A binder for this site on the target protein, a cyclase, has to satisfy several kinds of chemistry at once. Nonpolar side chains from helices and strands lie beside charged helical residues and a loop rich in glycine and proline, where much of the available surface is backbone.

Target sequence: MPYLLVRHKVADFSNWKPIFDEHEPTRANAGSQGGLLFRSVDDPNEVFVLLEWDAQSRAREFAQSEDLRQAMDRAGVLGPPDVYFMDIVERLPA

Starting nanobody (VHH) sequence: EVQLVESGGGLVQPGGSLRLSCAASGGTSSRYRMGWFRQAPGKEREFVAAINTRVGGAAYADSVKGRFTISADNSKNTAYLQMNSLKPEDTAVYYCAKDNSLIRYDWGQGTLVTVSS

Computed backbone of the complex, before any changes:
Amino acid sequence: MPYLLVRHKVADFSNWKPIFDEHEPTRANAGSQGGLLFRSVDDPNEVFVLLEWDAQSRAREFAQSEDLRQAMDRAGVLGPPDVYFMDIVERLPA
Amino acid sequence: EVQLVESGGGLVQPGGSLRLSCAASGGTSSRYRMGWFRQAPGKEREFVAAINTRVGGAAYADSVKGRFTISADNSKNTAYLQMNSLKPEDTAVYYCAKDNSLIRYDWGQGTLVTVSS
Repeated sequence: MPYLLVRHKVADFSNWKPIFDEHEPTRANAGSQGGLLFRSVDDPNEVFVLLEWDAQSRAREFAQSEDLRQAMDRAGVLGPPDVYFMDIVERLPA
Repeated sequence: EVQLVESGGGLVQPGGSLRLSCAASGGTSSRYRMGWFRQAPGKEREFVAAINTRVGGAAYADSVKGRFTISADNSKNTAYLQMNSLKPEDTAVYYCAKDNSLIRYDWGQGTLVTVSS
């Protein structure tokens, strides 16, 4: 099961979040299956986005897309992101 | 294809100041997200500062906060890094970068900054 993890800083989470939410149909059409959004407890403008994808190639295409670039400009992303393309090995029990 | 050219590097004594410039030309993509990175000999390239002029905002590496200021002049397609209170540890090649997406950056050729007595 392919996953994409992104960590980046944003100028203002409350401005970033609505733009991220508006982008959901684009992510879904690109192959995203949903995931989790995190905020750092120490820096509320540091966000982590963990998304499941139907294929690693589609996650990589999305990560390079012009549409994502434009969304990141509007959302106030401040570089650099940390980006990891991963496969799930196991869902751990509690 | 965006071309990025850095300038303003040089030799400076500890405690001194330098201002780096990065002129962007070519390409059709907006230049809202720009940044500065540096690489000392034998070390990995590290983040220094970034700016997003679409919404206003900047971020800095902890090691340079309070000493370095990133700015931009969109009318000149130019980003700047004002470096004050320079230390020997700031010695590196400084690279300008345009942030295009999660994993795509356009890079300049770099400008050398040497901080030494």

All structures and binding outcomes described here come from computation, not measurement. Residues are numbered sequentially along each chain, without an antibody scheme. Each candidate is made from, and compared with, the parent sequence, meaning the best design so far.

In the starting model, the binder's CDR1 meets target Arg69 and Asp73, while CDR2 and nearby framework residues follow the target loop from Gly76 to Pro80. CDR3 places Leu102 and Ile103 against a largely nonpolar patch.

The first candidate changes Arg33 to Val in CDR1 and Asn100 to Gln in CDR3, for a large predicted loss. Arg33 forms a salt bridge with target Asp73 and lies against Met72 and Val77, whereas the short valine hardly reaches the surface. Position 100 stays peripheral, so losing the arginine is the likelier cause, though it is not tested alone.

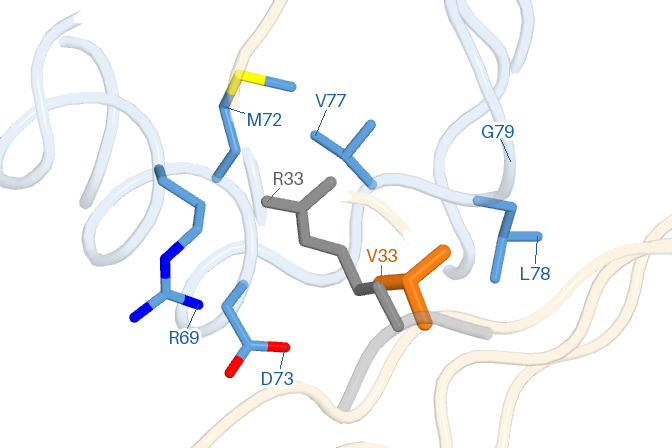
Arg33 to Val, with the old side chain gray, the new one orange, and target residues including Met72, Asp73 and Val77 blue. Here and below, any dashes link polar atoms that lie close in one sampled model; the discussion ignores those that don't recur across predictions.

Combining Arg31 to Ile, Gly57 to Ala and Tyr105 to Met, one in each CDR, gives a predicted gain. Ala57 adds a methyl group that rests on target Leu78, which glycine only grazes. Position 31 has no stable contact before or after, and Met105 gives up the tyrosine's contact with target Pro80. The new nonpolar contact may help, but the credit cannot be divided. All three mutations enter the parent sequence.

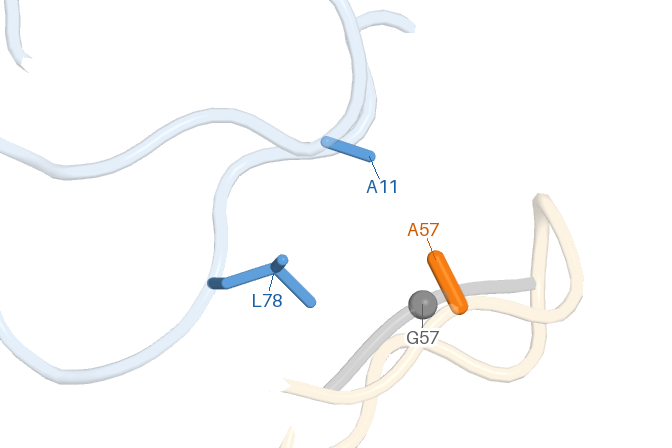
Gly57 to Ala beside target Ala11 and Leu78.

Leu102 to Arg, in CDR3, is predicted to be strongly deleterious. The leucine sits among target Val6, Ala63, Leu68, Met72, Pro81 and Val83, and shares a backbone hydrogen bond with Ala63. Arginine keeps none of this, and the binder shifts position. A charged side chain probably cannot settle into so nonpolar a pocket.

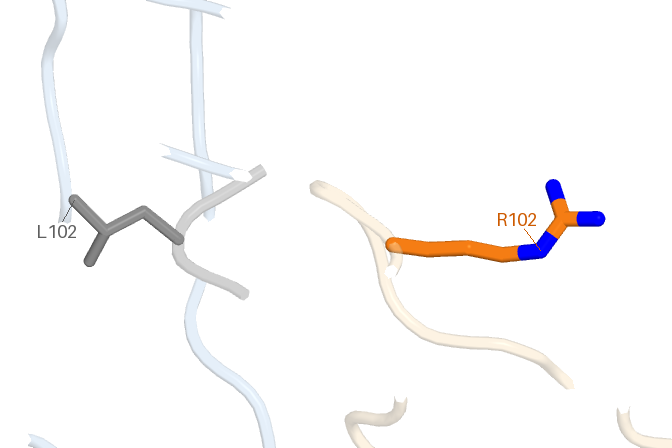
Leu102 to Arg, with the old binder laid onto the new pose and no target residue near enough to draw.

Ser30 to Tyr in CDR1, paired with Ala58 to Ile in CDR2, brings a large predicted loss. Tyr30 loses the serine's faint contact with target Arg69, and position 58 only skims target Leu78 in either form. The neighbouring binder residue Ala59 comes off Leu78, but these small changes do not fully explain the drop.

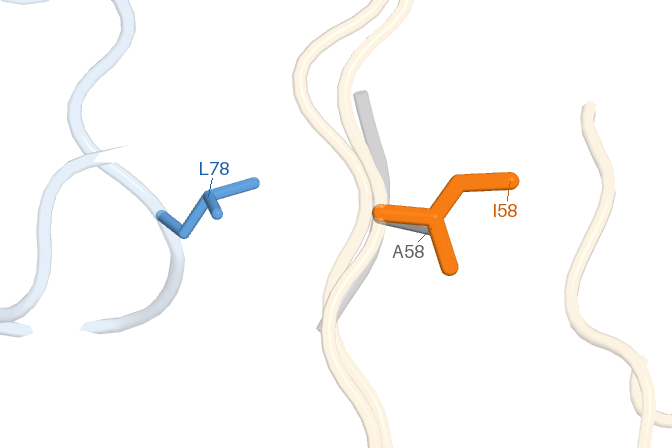
Ala58 to Ile near target Leu78.

A candidate carrying Asn52 to Lys, Ala57 to Tyr and Asn100 to Trp is predicted to be strongly deleterious. It has no reliable modelled pose, so only the old contacts can be read. In the parent sequence, Asn52 of CDR2 hydrogen-bonds to the backbone of target Asp73 and Val77. Lysine is unlikely to reproduce that geometry, and the two new aromatic side chains may add crowding.

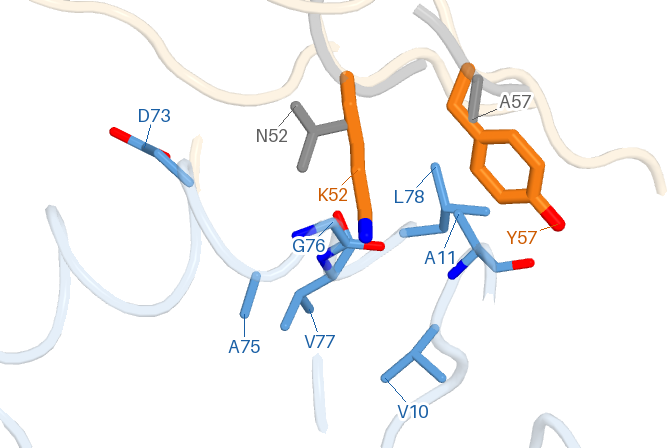
Asn52 to Lys and Ala57 to Tyr, laid onto the earlier pose near target Ala11, Asp73, Val77 and Leu78.

Asn100 to Trp with Ser101 to Leu, both in CDR3, produces a large predicted loss. Ser101 normally lies against target Gln64, and Asn100 just brushes target Arg69. The mutant cannot be placed with confidence, perhaps because two larger side chains disturb the loop leading into Leu102.

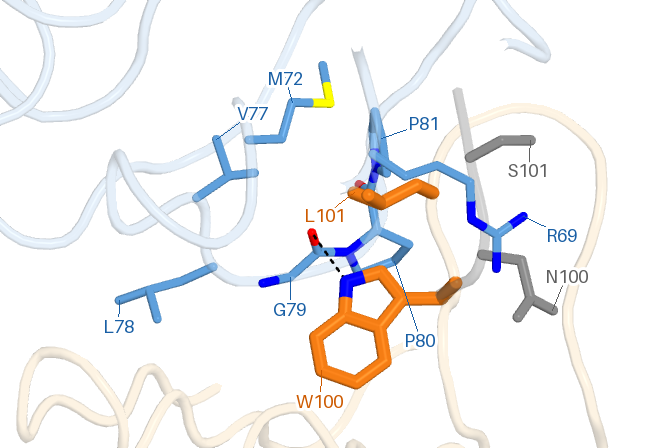
Ser101 to Leu and Asn100 to Trp, with target Arg69, Met72 and the loop from Val77 to Pro81.

On its own, Asn52 to Tyr is predicted to be strongly deleterious. No dependable pose remains. Because this mutation is isolated, it points directly at position 52, where a small amide apparently fits against target Gly76 and bonds to the nearby backbone in a way that a bulky ring cannot.

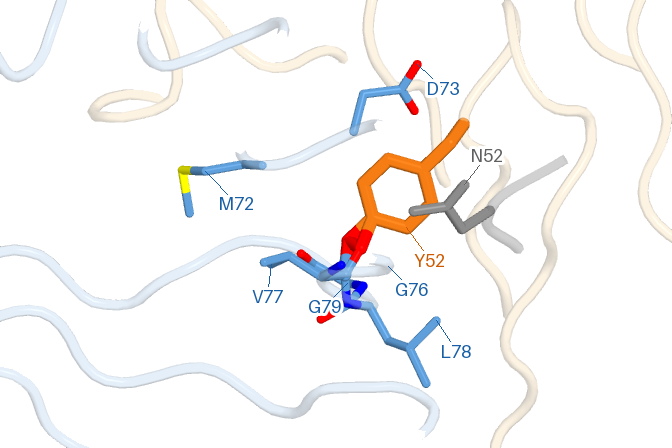
Asn52 to Tyr near target Asp73, Gly76 and Val77.

Asn100 to Trp alone gives a predicted loss. The tryptophan trades a marginal contact with target Arg69 for packing on Gly79 and Pro80 and a hydrogen bond to the Gly79 backbone. Target Arg69 gains a salt bridge with binder Asp99 and a backbone hydrogen bond from binder Arg33, which also brings two positive charges close. The contacts mostly look favorable and do not explain the outcome.

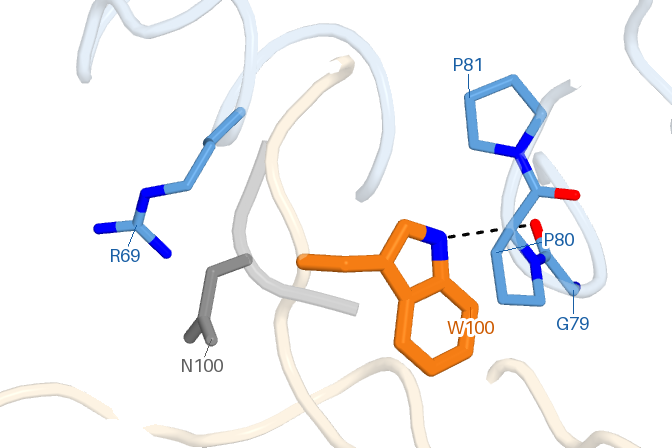
Asn100 to Trp with target Arg69, Gly79, Pro80 and Pro81.

Ser29 to Trp in CDR1 and Ala50 to Tyr in CDR2 are together predicted to be neutral. Trp29 finds no lasting partner, while Tyr50 covers target Leu78, Gly79 and Pro80, a stretch that alanine scarcely reaches. There seems to be room for a ring here, but the pair offers no net benefit and is not kept.

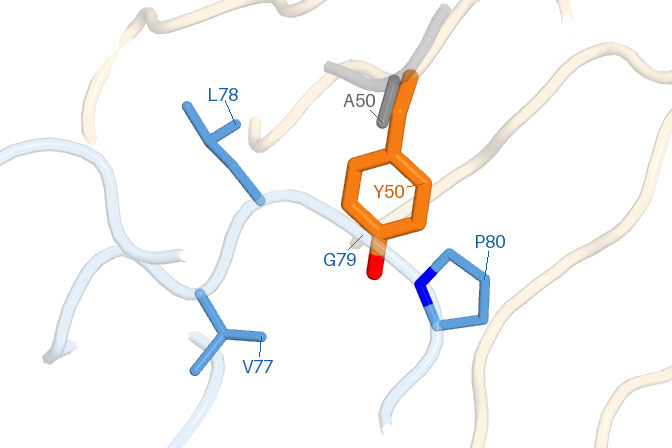
Ala50 to Tyr along the target loop from Val77 to Pro80.

Changing Ala59 to Asn in CDR2 results in a large predicted loss. The alanine rests against target Leu78, and with asparagine the binder's placement becomes uncertain. A polar amide is probably a poor partner for leucine, since it would shed water without gaining hydrogen bonds from that side chain.

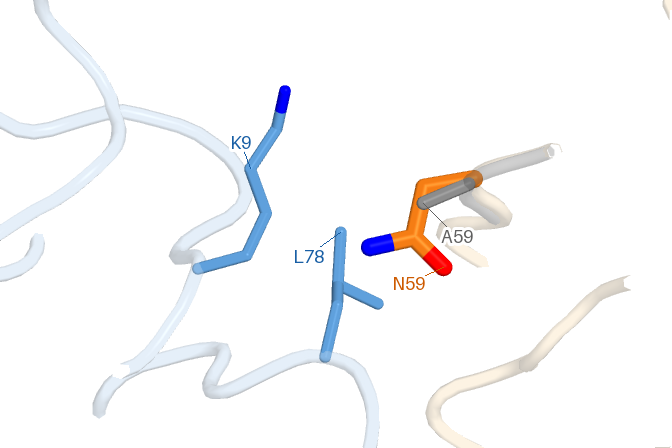
Ala59 to Asn, laid onto the earlier pose beside target Lys9 and Leu78.

The combination of Ile51 to Thr, Asn100 to Thr and Leu102 to Asp is predicted to be neutral. Asp102 leaves the nonpolar pocket and the binder shifts, much as with arginine, while Thr100 stays marginal. Here, however, Thr51 in CDR2 gains a backbone hydrogen bond with target Gly79. The altered pose may compensate for the empty pocket, so this does not show that aspartate alone is harmless. The parent sequence is unchanged.

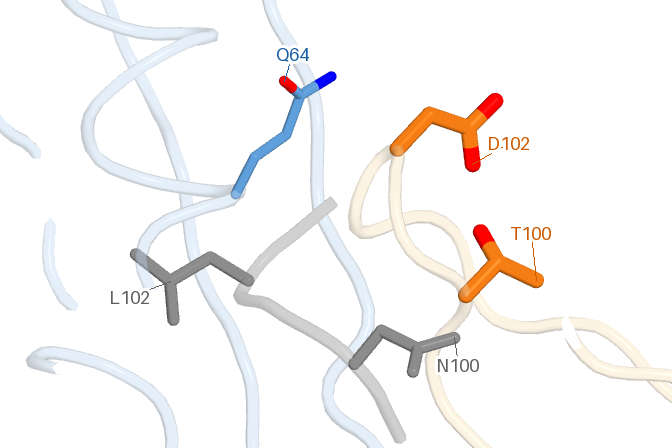
Leu102 to Asp and Asn100 to Thr near target Gln64, with the old binder laid onto the new pose.

Ser30 to Thr together with Arg54 to Tyr is predicted to be beneficial. Position 30 remains at the fringe of target Arg69. In CDR2, Tyr54 lies against target Asp73 and Arg74 as the arginine does, but without putting a positive charge beside Arg74. Relief of that repulsion is a plausible reason, although the mutations are not separated. Both are carried forward.

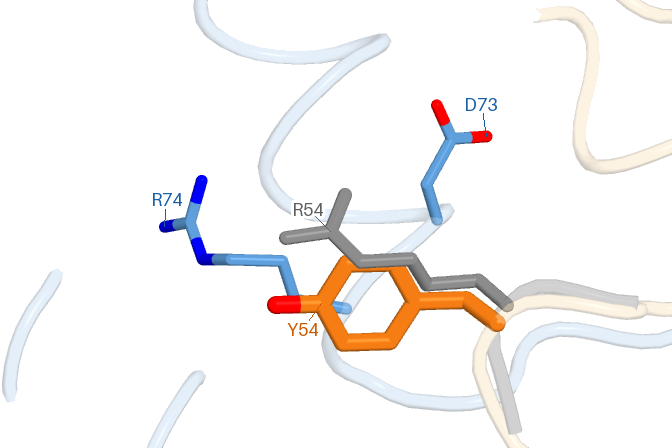
Arg54 to Tyr against target Asp73 and Arg74.

With Asn52 to Leu, Tyr54 to Gln and Ser101 to Leu, the result is a large predicted loss. The model finds no trustworthy pose. Leucine cannot make the side-chain hydrogen bonds of Asn52, which fits the other results at that position, though added bulk at binder position 101, beside target Gln64, could also contribute.

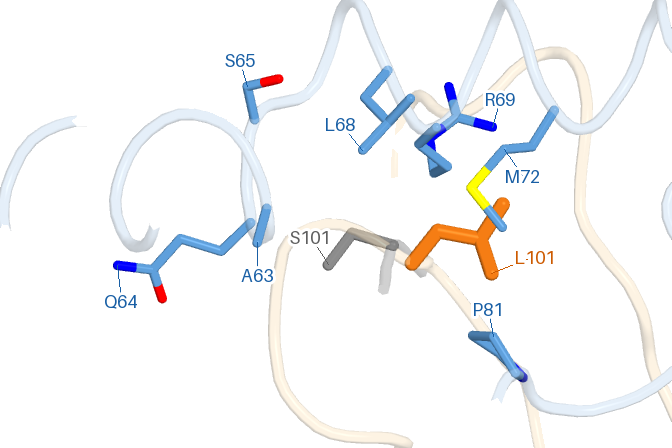
Ser101 to Leu, laid onto the earlier pose near target Ala63, Gln64, Leu68 and Arg69.

Ser29 to Asn is predicted to be neutral and is not retained. Serine only grazes target Arg69, and asparagine is similarly loose against Glu66 and Arg69, as expected for a position on the rim of the interface.

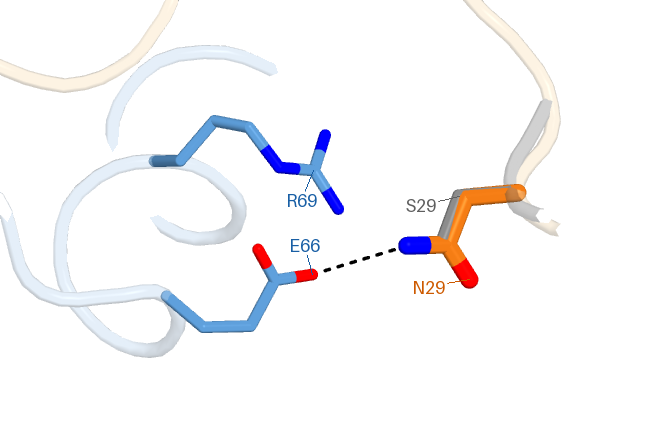
Ser29 to Asn near target Glu66 and Arg69.

Pairing Tyr54 to Asp with Met105 to Val is predicted to be strongly deleterious. Met105 touches target Pro80 in the current parent sequence, and valine preserves that contact. Asp54 loses target Arg74 and remains against Asp73, so reduced packing and repulsion between two carboxylates are likely contributors.

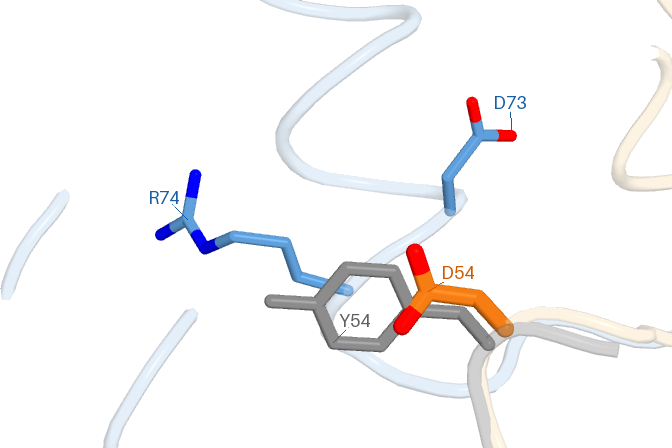
Tyr54 to Asp beside target Asp73 and Arg74.

Asp99 to Pro, in CDR3, yields a predicted gain and joins the parent sequence. Aspartate only skims target Gly79 to Pro81, and proline only skims Arg69. Elsewhere, binder Lys98 no longer sits near the like charge of target Arg69, but Ser101 loses a hydrogen bond to target Ala63 and Met105 leaves target Pro80. The contacts give no clear explanation, though proline may stiffen the loop in a useful shape.

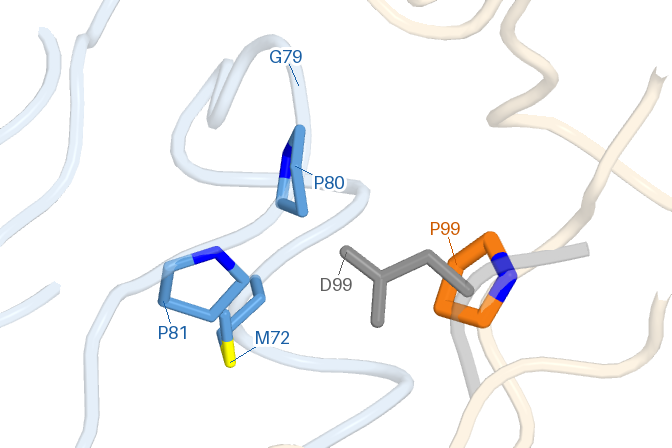
Asp99 to Pro with target Met72, Gly79, Pro80 and Pro81.

Tyr54 to Gln plus Ala59 to Leu shows no appreciable predicted change. Gln54 keeps the contacts with target Asp73 and Arg74, while Leu59 keeps target Leu78 and also reaches Lys9. This is consistent with position 54 accepting an uncharged side chain and position 59 a nonpolar one. Neither mutation is adopted.

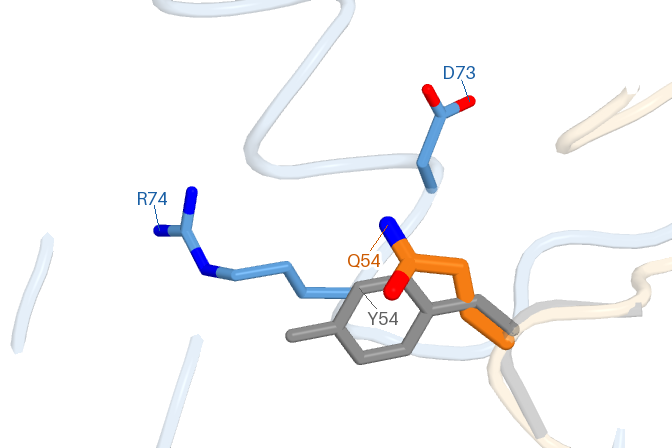
Tyr54 to Gln beside target Asp73 and Arg74.

Tyr32 to Val, Ala57 to Phe and Ser101 to Ala jointly cause a large predicted loss. Val32 in CDR1 still meets target Asp73, and Ala101 adds target Leu68 and Arg69 to its Gln64 contact. Phe57, however, leaves target Leu78 for Ala11, and binder Arg33 loses a hydrogen bond to the target Arg69 backbone. The ring may be too large for its place, but any of the three could be responsible.

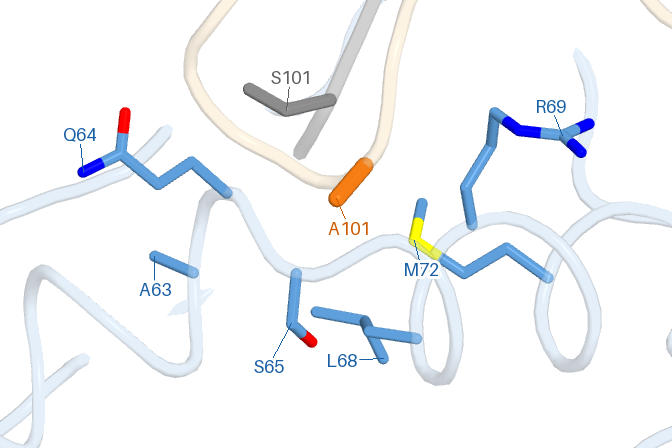
Ser101 to Ala among target residues including Gln64, Leu68 and Arg69.

The best design overall carries Ser30 to Thr, Arg31 to Ile, Arg54 to Tyr, Gly57 to Ala, Asp99 to Pro and Tyr105 to Met. It shows a large predicted gain over the start, and its interface is modelled with confidence.

Final sequence: EVQLVESGGGLVQPGGSLRLSCAASGGTSTIYRMGWFRQAPGKEREFVAAINTYVGAAAYADSVKGRFTISADNSKNTAYLQMNSLKPEDTAVYYCAKPNSLIRMDWGQGTLVTVSS

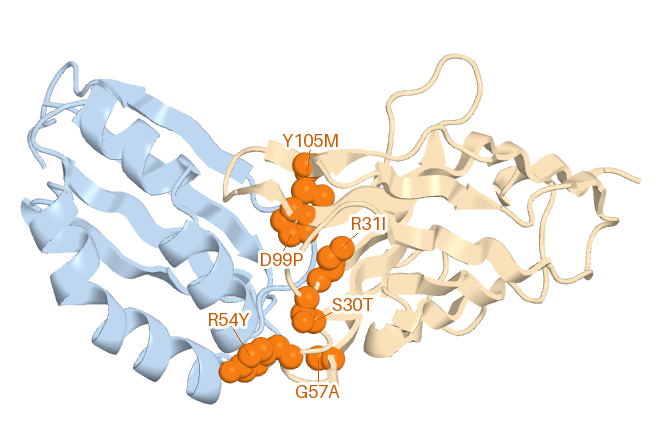
The whole final complex, with the target pale blue, the binder pale orange, and side chains that differ from the start as orange spheres.

Against this target, the predictions favor a binder built around Asn52 for hydrogen bonds to the target backbone, Arg33 for the salt bridge with target Asp73, and Leu102 for the nonpolar pocket. Single mutations support Asn52 and Leu102, although one shifted triple mutant manages without the leucine. The case for Arg33 rests on its contacts and a double mutant. Binder Ile103 extends the nonpolar contact to target Val83 and Phe85, and framework Phe37 and Phe47 cover target Pro80.

Around this core, the predictions lean toward nonpolar binder residues facing target Leu78, with Ala at 57 and Ala or Leu at 59. They also favor an uncharged Tyr or Gln at 54 and Pro at 99. They disfavor replacing Asn52, as well as Asn at 59, Trp at 100 and Arg at 102. Less certainly, since the evidence comes from combined mutations, they disfavor a charge at 54, an aromatic ring at 57 and Leu at 101. Extra contact from a larger side chain does not by itself bring a predicted gain.